Substitutions in an antibody Fv directed at a heavy-metal-associated domain protein

The site on this heavy-metal-associated domain-containing protein from Bacillota is largely polar. Its helices and loops mix glutamates with lysines and arginine and offer few nonpolar side chains, so a binder must replace the hydrogen bonds these groups make with water while finding enough surface to pack against. The structures and binding effects described here, however plausible, are computed rather than measured.

Target sequence: MSIVSAYFKVENINGKHGTQELKRELDMLQGVTSVSVNDKAENITVDFDTTGVKKEQLKTKIEELGYSITQMRFENQIM

Starting Fv, heavy-chain and light-chain variable domains: VH: EVQLLESGGGLVQPGGSLRLSCAASGILLSSPGRSYWVRQAPGKGLEWIGSILGTSSGSTYYADSAKGRFTISRDNSKNTLYLQMNSLRAEDTAVYYCARFSFLFGQYSELWGQGTLVTVSS VL: DIQMTQSPSSLSASVGDRVTITCQASESINTSSLAWYQQKPGKAPKLLIYRASTLQSGVPSRFSGSGSGTDFTLTISSLQPEDFATYYCQQGLGGGGYPLTFGGGTKVEIK

Co-folded model of the target and the binder:
């Protein structure tokens, strides 16, 4: 089990609709175990299993939805 | 060159069905981005019908006016977007455009078809 | 759904005039979802401005956009012959990508 936490800062999350879309589309990626979106802080947190989904797929999905990623970092979980 | 070409428009009776096609060349519709159907009734403004994401399962989104009657799909082997329209009504008369928007490095890349006319009339 | 009220519905102007078109959302929207389009008769729309104020590549600098919250403005600083067209605002472009809604359009005609 290779759980990683990804932290993205993006420009302007589009309120309730943006939060809902980000959560739904990221949760649909196989291997994603949790998604947290904070539109006011403009950040997205994703926990994922690296055997199911790659960090590049997370980045690509966020950009596909129309967001510019201004910061990103990753933390390996001790499991 | 890079283009989108709609086809399948025409005259149809109320209650009928029609399938519109949007063939892409020079760009893959399965690449990251959003494909849209937008319509414009004669002499009226633009109306979003729905969209489909390029990657993953190709999630679809619909306007309330389209839900339950219209279905967006994509055939990646033919690089073609479809709009299946059922239970057509007179108010569905419009030019239907397909469009493709990709957001990369903070910039949009946009592409539109020329549109195809759908006329719903007895 | 967010309704976009655009004004005026039409205007007449001369080459060289400064033209201002406004768009009002029925509720506060994220500035990043606001776009402006130009459409000429028989043609598909063309993106002019996205994120309320960012000029699309290839669009002349005489076009500019501003606003936030509920009130947005498209300005053409010095109208050119090729600018006679219908202009639409639209919310929902990009993140949160549904429902998209357009303003009713503003037709800019030769005086």
């Amino acid at each position: 089990m290779s759980i990683v936490s990804a932290y993205f800062k993006v420009e302007n999350i589009n309120g309730k609709h943006g939060t809902q879309e980000l959560k739904r589309e990221l949760d649909m990626l196989q291997g994603v175990t949790s998604v947290s979106v904070n539109d006011k802080a403009e950040n997205i947190t994703v926990d994922f299993d690296t055997t199911g989904v790659k960090k590049e797929q997370l980045k690509t999905k966020i950009e596909e939805l129309g967001y510019s990623i201004t910061q990103m970092r990753f933390e390996n979980q001790i499991m | 060159e890079v283009q989108l070409l709609e086809s399948g428009g025409g005259l149809v009776q109320p209650g009928g069905s029609l399938r519109l096609s949007c063939a892409a060349s020079g760009i893959l519709l399965s690449s990251p981005g959003r494909s849209y159907w937008v319509r414009q009734a004669p002499g009226k403004g633009l109306e979003w019908i729905g969209s489909i994401l390029g990657t993953s399962s190709g999630s679809t989104y619909y306007a309330d006016s389209a839900k339950g009657r219209f279905t967006i799909s994509r055939d990646n082997s033919k690089n073609t977007l479809y709009l299946q329209m059922n239970s057509l009504r007179a108010e569905d008369t419009a030019v239907y455009y397909c469009a493709r928007f990709s957001f990369l490095f903070g910039q949009y890349s946009e592409l539109w078809g020329q549109g195809t006319l759908v006329t719903v009339s007895s | 759904d967010i309704q976009m009220t655009q004004s005026p519905s039409s205007l007449s102007a001369s080459v060289g005039d400064r033209v201002t078109i406004t768009c009002q959302a029925s509720e506060s929207i994220n500035t990043s979802s606001l776009a402006w389009y130009q459409q000429k008769p028989g043609k598909a729309p063309k993106l002019l401005i996205y994120r309320a104020s960012t000029l699309q590549s290839g669009v002349p600098s005489r076009f500019s956009g501003s606003g936030s919250g509920t009130d947005f403005t498209l300005t053409i600083s010095s109208l050119q012959p090729e600018d006679f067209a219908t202009y639409y605002c639209q919310q929902g472009l990009g993140g949160g990508g549904y429902p998209l809604t357009f303003g009713g359009g503003t037709k800019v005609e030769i005086k």

Numbering runs sequentially along each chain rather than following an antibody scheme. In the starting model, the heavy-chain loops mainly meet the target helices bearing Glu21, Glu25 and Glu64, while the light-chain loops reach the target loops around Asn12 and Tyr67. Each mutant is built from and compared with the reference, the best design so far, which is initially the starting Fv.

(1) With light-chain p.Gly95Pro in CDR-L3, predicted binding goes up. The glycine makes a backbone hydrogen bond to target Leu65, whereas the proline packs against target Gly66 and Tyr67. Light-chain Arg51 gains a hydrogen bond to the target Gly66 backbone, and light-chain Gly96 loses one to target Glu21. The ring probably helps by adding compact nonpolar surface and restraining a glycine-rich loop. This mutant becomes the reference.

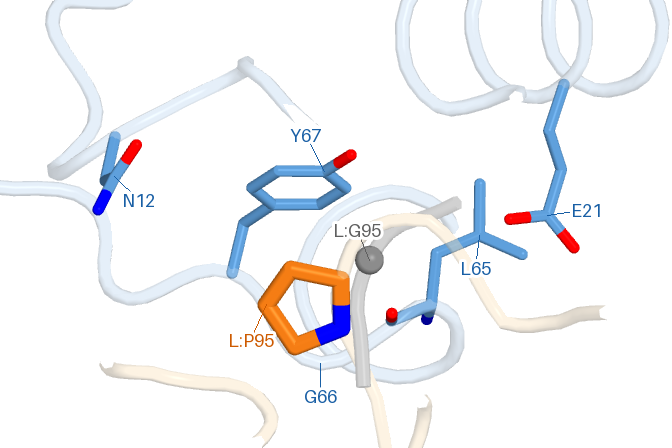
Light-chain p.Gly95Pro near target Leu65, Gly66 and Tyr67, with the old side chain gray, the new one orange and target residues blue. Each close-up shows one of several predicted models, with close polar atoms joined by dashes; the text follows the consensus of the predictions, so the two can differ.

(2) As a result of heavy-chain p.Phe103Leu and light-chain p.Pro95Gly, much predicted affinity is lost. In CDR-H3, the leucine touches target Gly66, Tyr67 and Ser68, where the phenylalanine touches only Gly66. The restored glycine trades the proline's packing for a backbone hydrogen bond to target Asn14. Undoing the first substitution presumably contributes, but the leucine's share is unresolved. Neither is kept.

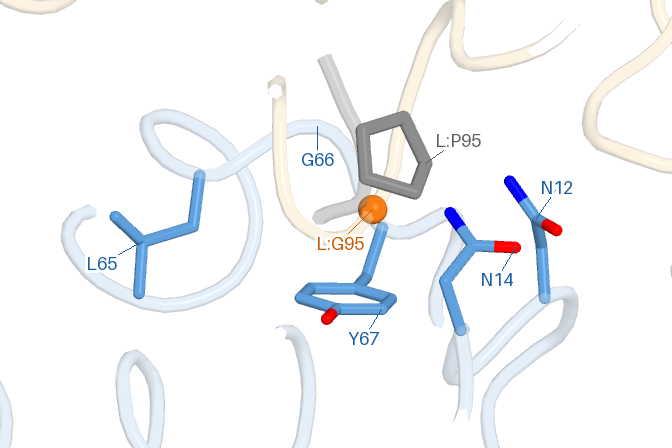
Light-chain p.Pro95Gly near target Asn14, Gly66 and Tyr67.

(3) Light-chain p.Pro95Trp likely makes the Fv a far looser binder than the reference. The tryptophan still packs on target Tyr67 but exchanges Gly66 for Asn14, and light-chain Arg51 loses its bond to the target Gly66 backbone. Nonpolar bulk is apparently no replacement for proline's small, constrained ring, and the proline stays.

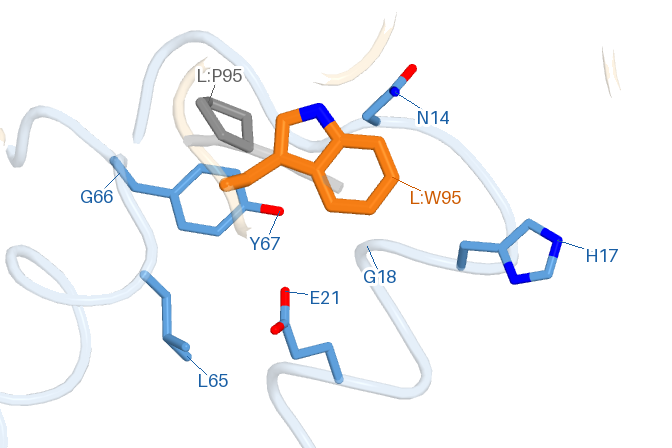
Light-chain p.Pro95Trp near target Asn14, Gly66 and Tyr67.

(4) When light-chain p.Ser32Tyr and p.Tyr98Pro are combined, modelled binding goes up. In CDR-L1, the serine only grazes target Asn12, while the tyrosine lies against both Glu11 and Asn12. In CDR-L3, the proline retains the old tyrosine's packing on target Glu21 but gives up its contacts with His17. Light-chain Pro99 now packs on that histidine, and light-chain Pro95 and Gly96 gain backbone hydrogen bonds to target Tyr67 and Gly18, respectively. Broader aromatic contact and a reshaped loop could each contribute. Both substitutions enter the reference.

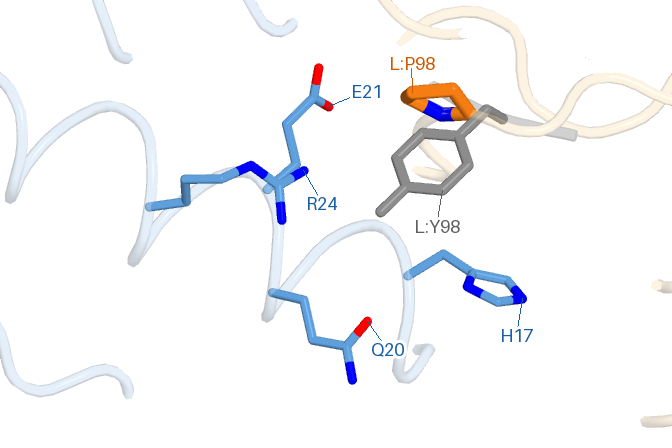
Light-chain p.Tyr98Pro near target His17 and Glu21.

(5) Following heavy-chain p.Leu53Pro and p.Ser57Gly in CDR-H2, predicted affinity is lost. The leucine spans target Glu25, Glu64 and Leu65, but the proline reaches only Glu64. The serine lies at the margin of target Glu25 and Met28, and the glycine merely brushes Met28. Losing the leucine's bridge between helices is a plausible cause, although the effects are not separated. The reference is retained.

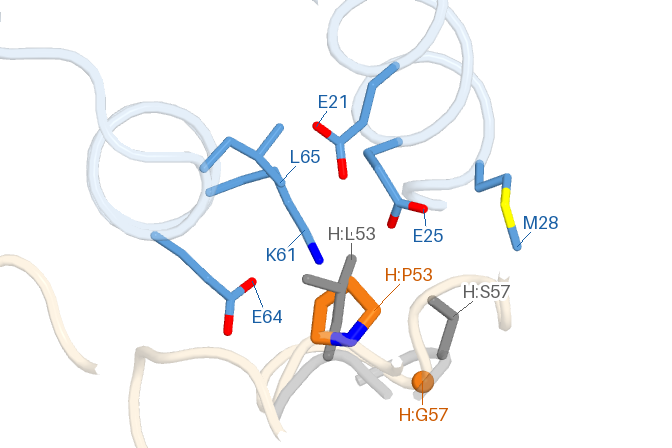
Heavy-chain p.Leu53Pro and p.Ser57Gly near target Glu25, Met28, Glu64 and Leu65.

(6) Heavy-chain p.Ser35Thr in CDR-H1 likely leaves the Fv neither tighter nor looser than the reference. Neither residue makes persistent contact with the target, consistent with an extra methyl group mattering little here. Heavy-chain Ser56 gains a hydrogen bond to target Lys61 without evident benefit, and the substitution is not adopted.

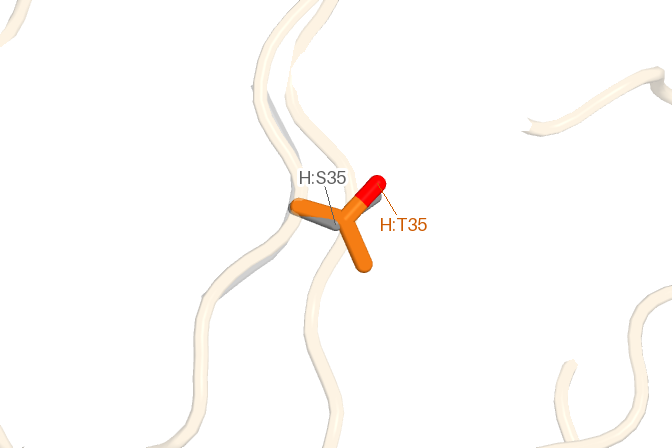
Heavy-chain p.Ser35Thr, with no target residue close enough to be drawn.

(7) If heavy-chain p.Tyr108Glu and light-chain p.Pro95Gly are introduced, predicted binding goes down. The CDR-H3 tyrosine skims target Gly66, and the glutamate finds no lasting partner. The glycine preserves the backbone hydrogen bond to target Tyr67 but lacks the proline's packing on Gly66 and Tyr67. This again fits a preference for the ring, though the added charge may also matter. Both are discarded.

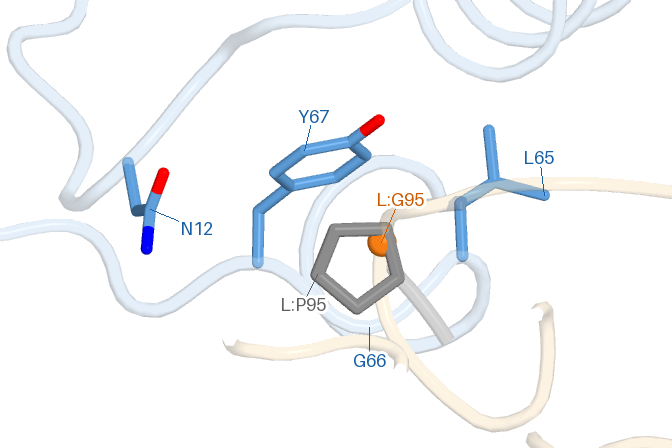
Light-chain p.Pro95Gly near target Leu65, Gly66 and Tyr67.

(8) As a result of heavy-chain p.Ser56His in CDR-H2, computed affinity is neither appreciably gained nor lost. The serine has only glancing contact with target Leu29 and Lys61, whereas the histidine packs on Leu29. This peripheral position seems to accommodate a ring without profiting from it, so the serine remains.

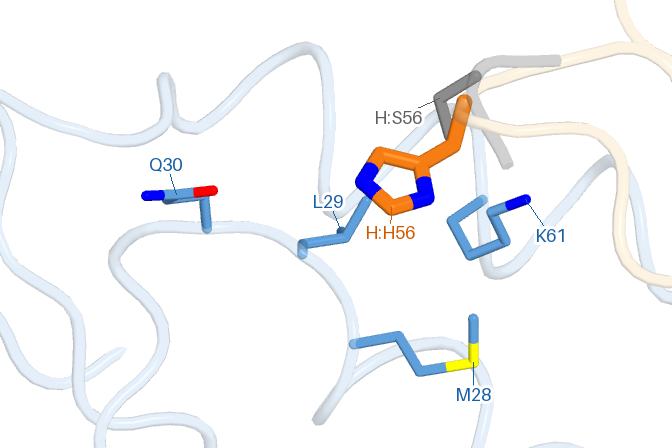
Heavy-chain p.Ser56His near target Leu29 and Lys61.

(9) Light-chain p.Pro99Ile in CDR-L3 is expected to make the Fv a looser binder. The proline rests against target His17, which the isoleucine scarcely reaches. The hydrogen bond to the target Gly18 backbone shifts from light-chain Gly96 to Gly97, and heavy-chain Arg34 and Tyr61 lose packing on target Leu65 and Arg24, respectively. The proline may therefore set a loop shape on which both chains depend. It is retained.

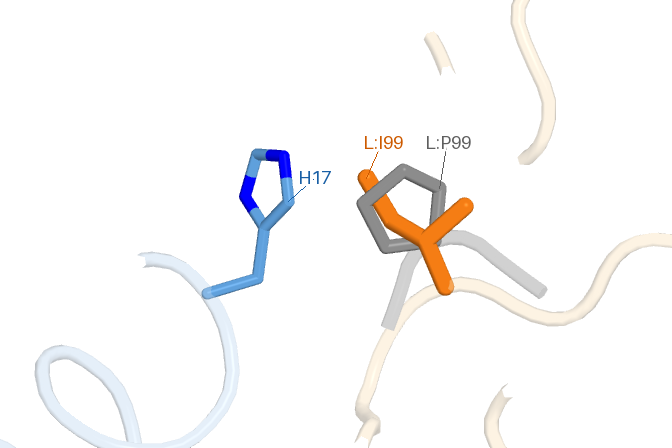
Light-chain p.Pro99Ile near target His17.

(10) With light-chain p.Ile29Phe and p.Tyr32Arg in CDR-L1, modelled binding goes down. Isoleucine and phenylalanine alike only graze target Asn14. The arginine packs on and hydrogen-bonds to target Asn12, but loses the tyrosine's contact with Glu11 and forms no salt bridge to it. Light-chain Arg51 also loses a hydrogen bond to target Ser68. A flat ring may suit this spot better than a second positive charge, but the phenylalanine could be responsible instead. Neither is carried forward.

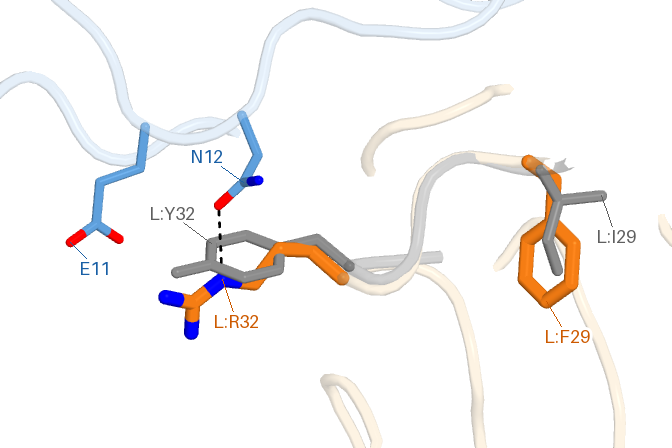
Light-chain p.Tyr32Arg and p.Ile29Phe, with target Glu11 and Asn12.

(11) As a result of heavy-chain p.Leu28Thr and p.Gly58Asp, predicted affinity is gained. Position 28 in CDR-H1 makes no sustained target contact with either side chain. In CDR-H2, the glycine is likewise unengaged, but the aspartate hydrogen-bonds to target Arg24 through its backbone, as does heavy-chain Thr60. Heavy-chain Tyr61 adds packing on target Glu25. No new salt bridge appears, so the gain may reflect better loop placement, although neither substitution is tested alone. The pair joins the reference.

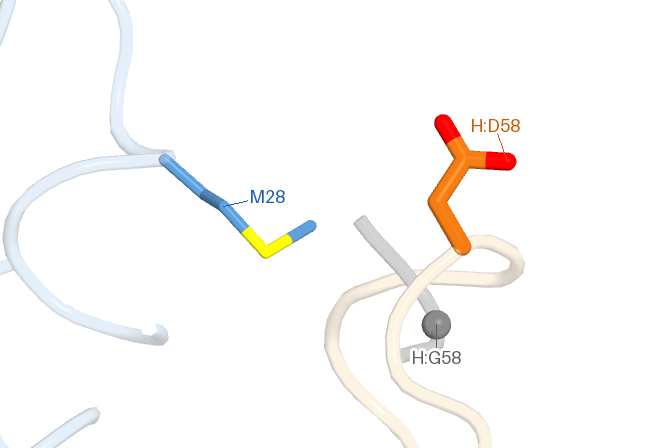
Heavy-chain p.Gly58Asp near target Met28, with the old binder laid onto the new pose.

(12) Heavy-chain p.Asp58Ser and p.Ser59Tyr likely make the Fv looser than the reference. At position 58, the serine loses the aspartate's backbone bond to target Arg24. At position 59, the tyrosine packs on Arg24 in place of a hydrogen bond to target Glu25. The newly acquired contacts of heavy-chain Thr60 and Tyr61 also disappear, suggesting that packing does not compensate for disturbing this polar network. The reference stands.

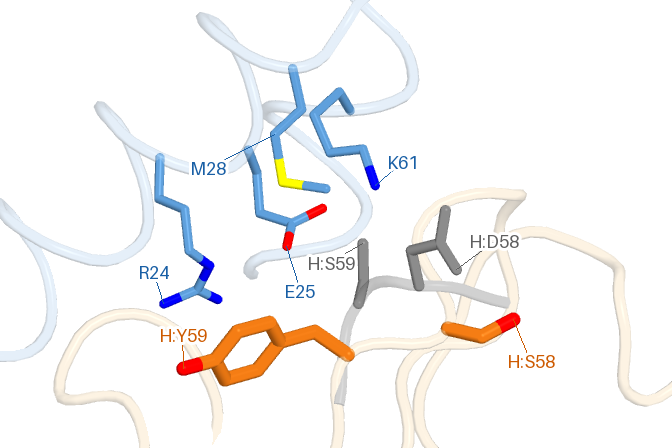
Heavy-chain p.Ser59Tyr and p.Asp58Ser near target Arg24 and Glu25.

(13) If light-chain p.Pro98Val is made, predicted binding goes down. The proline packs on target Glu21, whereas the valine makes only marginal contact with Glu21 and His17. Light-chain Gly96 loses its backbone bond to target Gly18 and replaces light-chain Pro95 as the partner of target Tyr67. Because valine is similar in size and also nonpolar, proline's backbone constraint is the likely difference. The proline is kept.

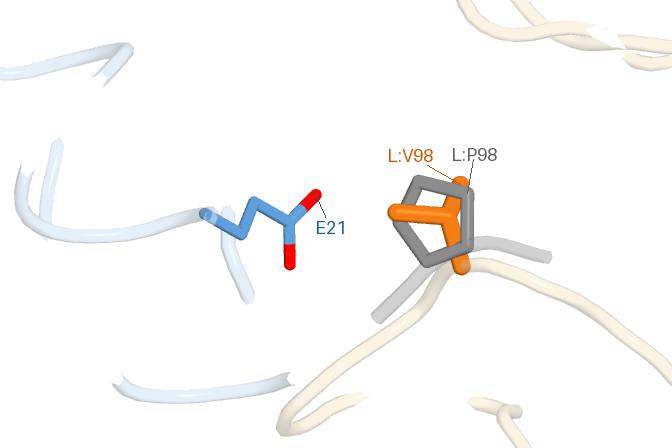
Light-chain p.Pro98Val near target Glu21.

(14) Following heavy-chain p.Ser59Asn, computed affinity is lost. The serine hydrogen-bonds to target Glu25, while the asparagine bonds to both Arg24 and Glu25 and packs on these and Met28. However, heavy-chain Thr60 and Tyr61 lose their hydrogen bonds to target Arg24, and Tyr61 no longer packs on Glu25. Like tyrosine at this position, the larger residue appears to gain contacts at its neighbors' expense. It is not adopted.

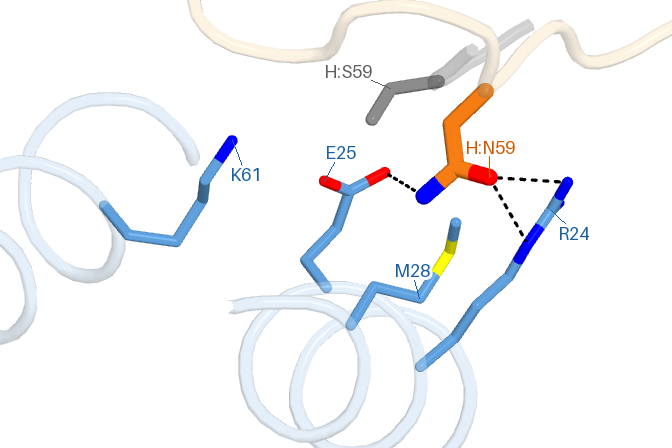
Heavy-chain p.Ser59Asn near target Arg24, Glu25 and Met28.

(15) Light-chain p.Pro99Leu likely makes the Fv a much looser binder. Packing on target His17 dwindles to a slight touch and, as with isoleucine, heavy-chain Arg34 and Tyr61 lose packing on target Leu65 and Arg24. Heavy-chain Thr60 also loses its bond to target Arg24, despite gains elsewhere in CDR-H2. The pattern again suggests a structural role for the proline, which stays, though the contacts do not clearly explain the larger penalty.

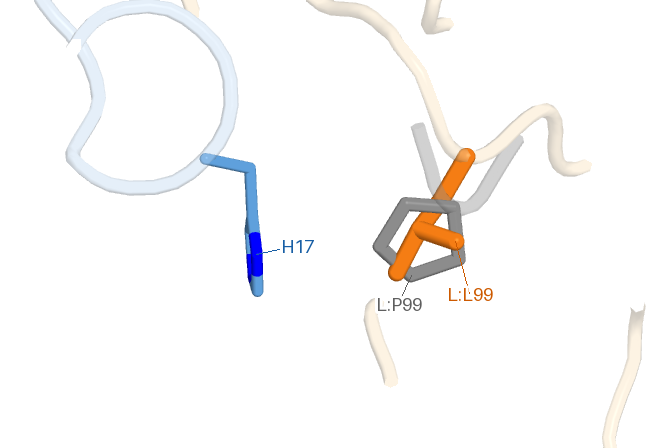
Light-chain p.Pro99Leu near target His17.

(16) With heavy-chain p.Leu53Trp, predicted binding goes down sharply. The leucine sits against target Glu25, Glu64 and Leu65, but the mutant cannot be placed reliably on the target, so its contacts are unknown. The indole may be too large for the space between the helices. The leucine is retained.

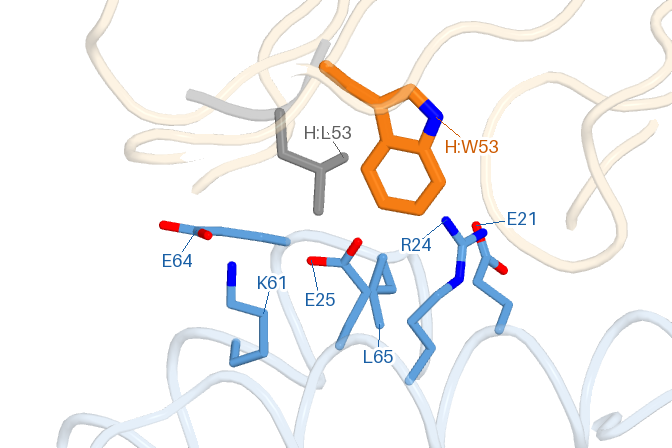
Heavy-chain p.Leu53Trp near target Glu25, Glu64 and Leu65.

The best design overall is mutant 11, which carries heavy-chain p.Leu28Thr and p.Gly58Asp with light-chain p.Ser32Tyr, p.Gly95Pro and p.Tyr98Pro. It is predicted to bind far better than the starting Fv, and its interface is modelled with confidence.

Final sequence: VH: EVQLLESGGGLVQPGGSLRLSCAASGITLSSPGRSYWVRQAPGKGLEWIGSILGTSSDSTYYADSAKGRFTISRDNSKNTLYLQMNSLRAEDTAVYYCARFSFLFGQYSELWGQGTLVTVSS VL: DIQMTQSPSSLSASVGDRVTITCQASESINTYSLAWYQQKPGKAPKLLIYRASTLQSGVPSRFSGSGSGTDFTLTISSLQPEDFATYYCQQGLGPGGPPLTFGGGTKVEIK

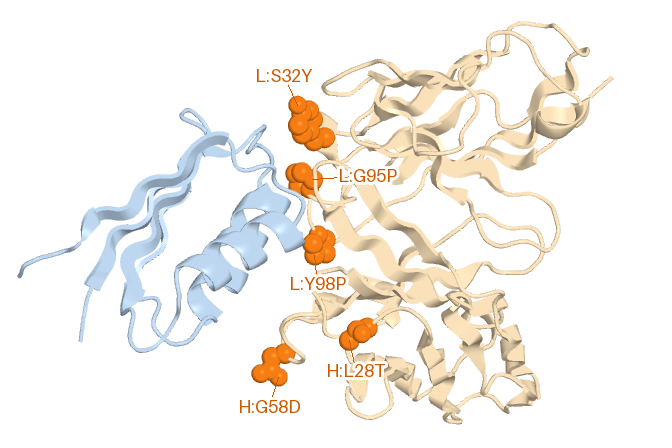
The final complex, with the target pale blue, the binder pale orange and side chains that differ from the start shown as orange spheres.

Against this target, the predictions favor compact, constrained residues in CDR-L3: light-chain Pro95 on target Gly66 and Tyr67, Pro98 on target Glu21, and Pro99 on target His17. They also favor a medium-sized aliphatic residue, heavy-chain Leu53, between the target helices, and a small hydroxyl side chain, heavy-chain Ser59, at target Glu25. The latter leaves heavy-chain Asp58, Thr60 and Tyr61 free to hydrogen-bond to target Arg24. Heavy-chain Asp58 and the aromatic light-chain Tyr32, on target Glu11 and Asn12, are supported only as members of pairs.

The preferred model also keeps contacts whose residues are never varied: salt bridges from heavy-chain Arg34 to target Glu21 and from light-chain Arg51 to target Glu11, and hydrogen bonds from heavy-chain Thr55 to target Lys61 and Glu64. The predictions argue against replacing the CDR-L3 prolines, placing tryptophan at heavy-chain position 53 or light-chain position 95, and enlarging heavy-chain Ser59, where extra contacts appear to displace those of neighboring residues.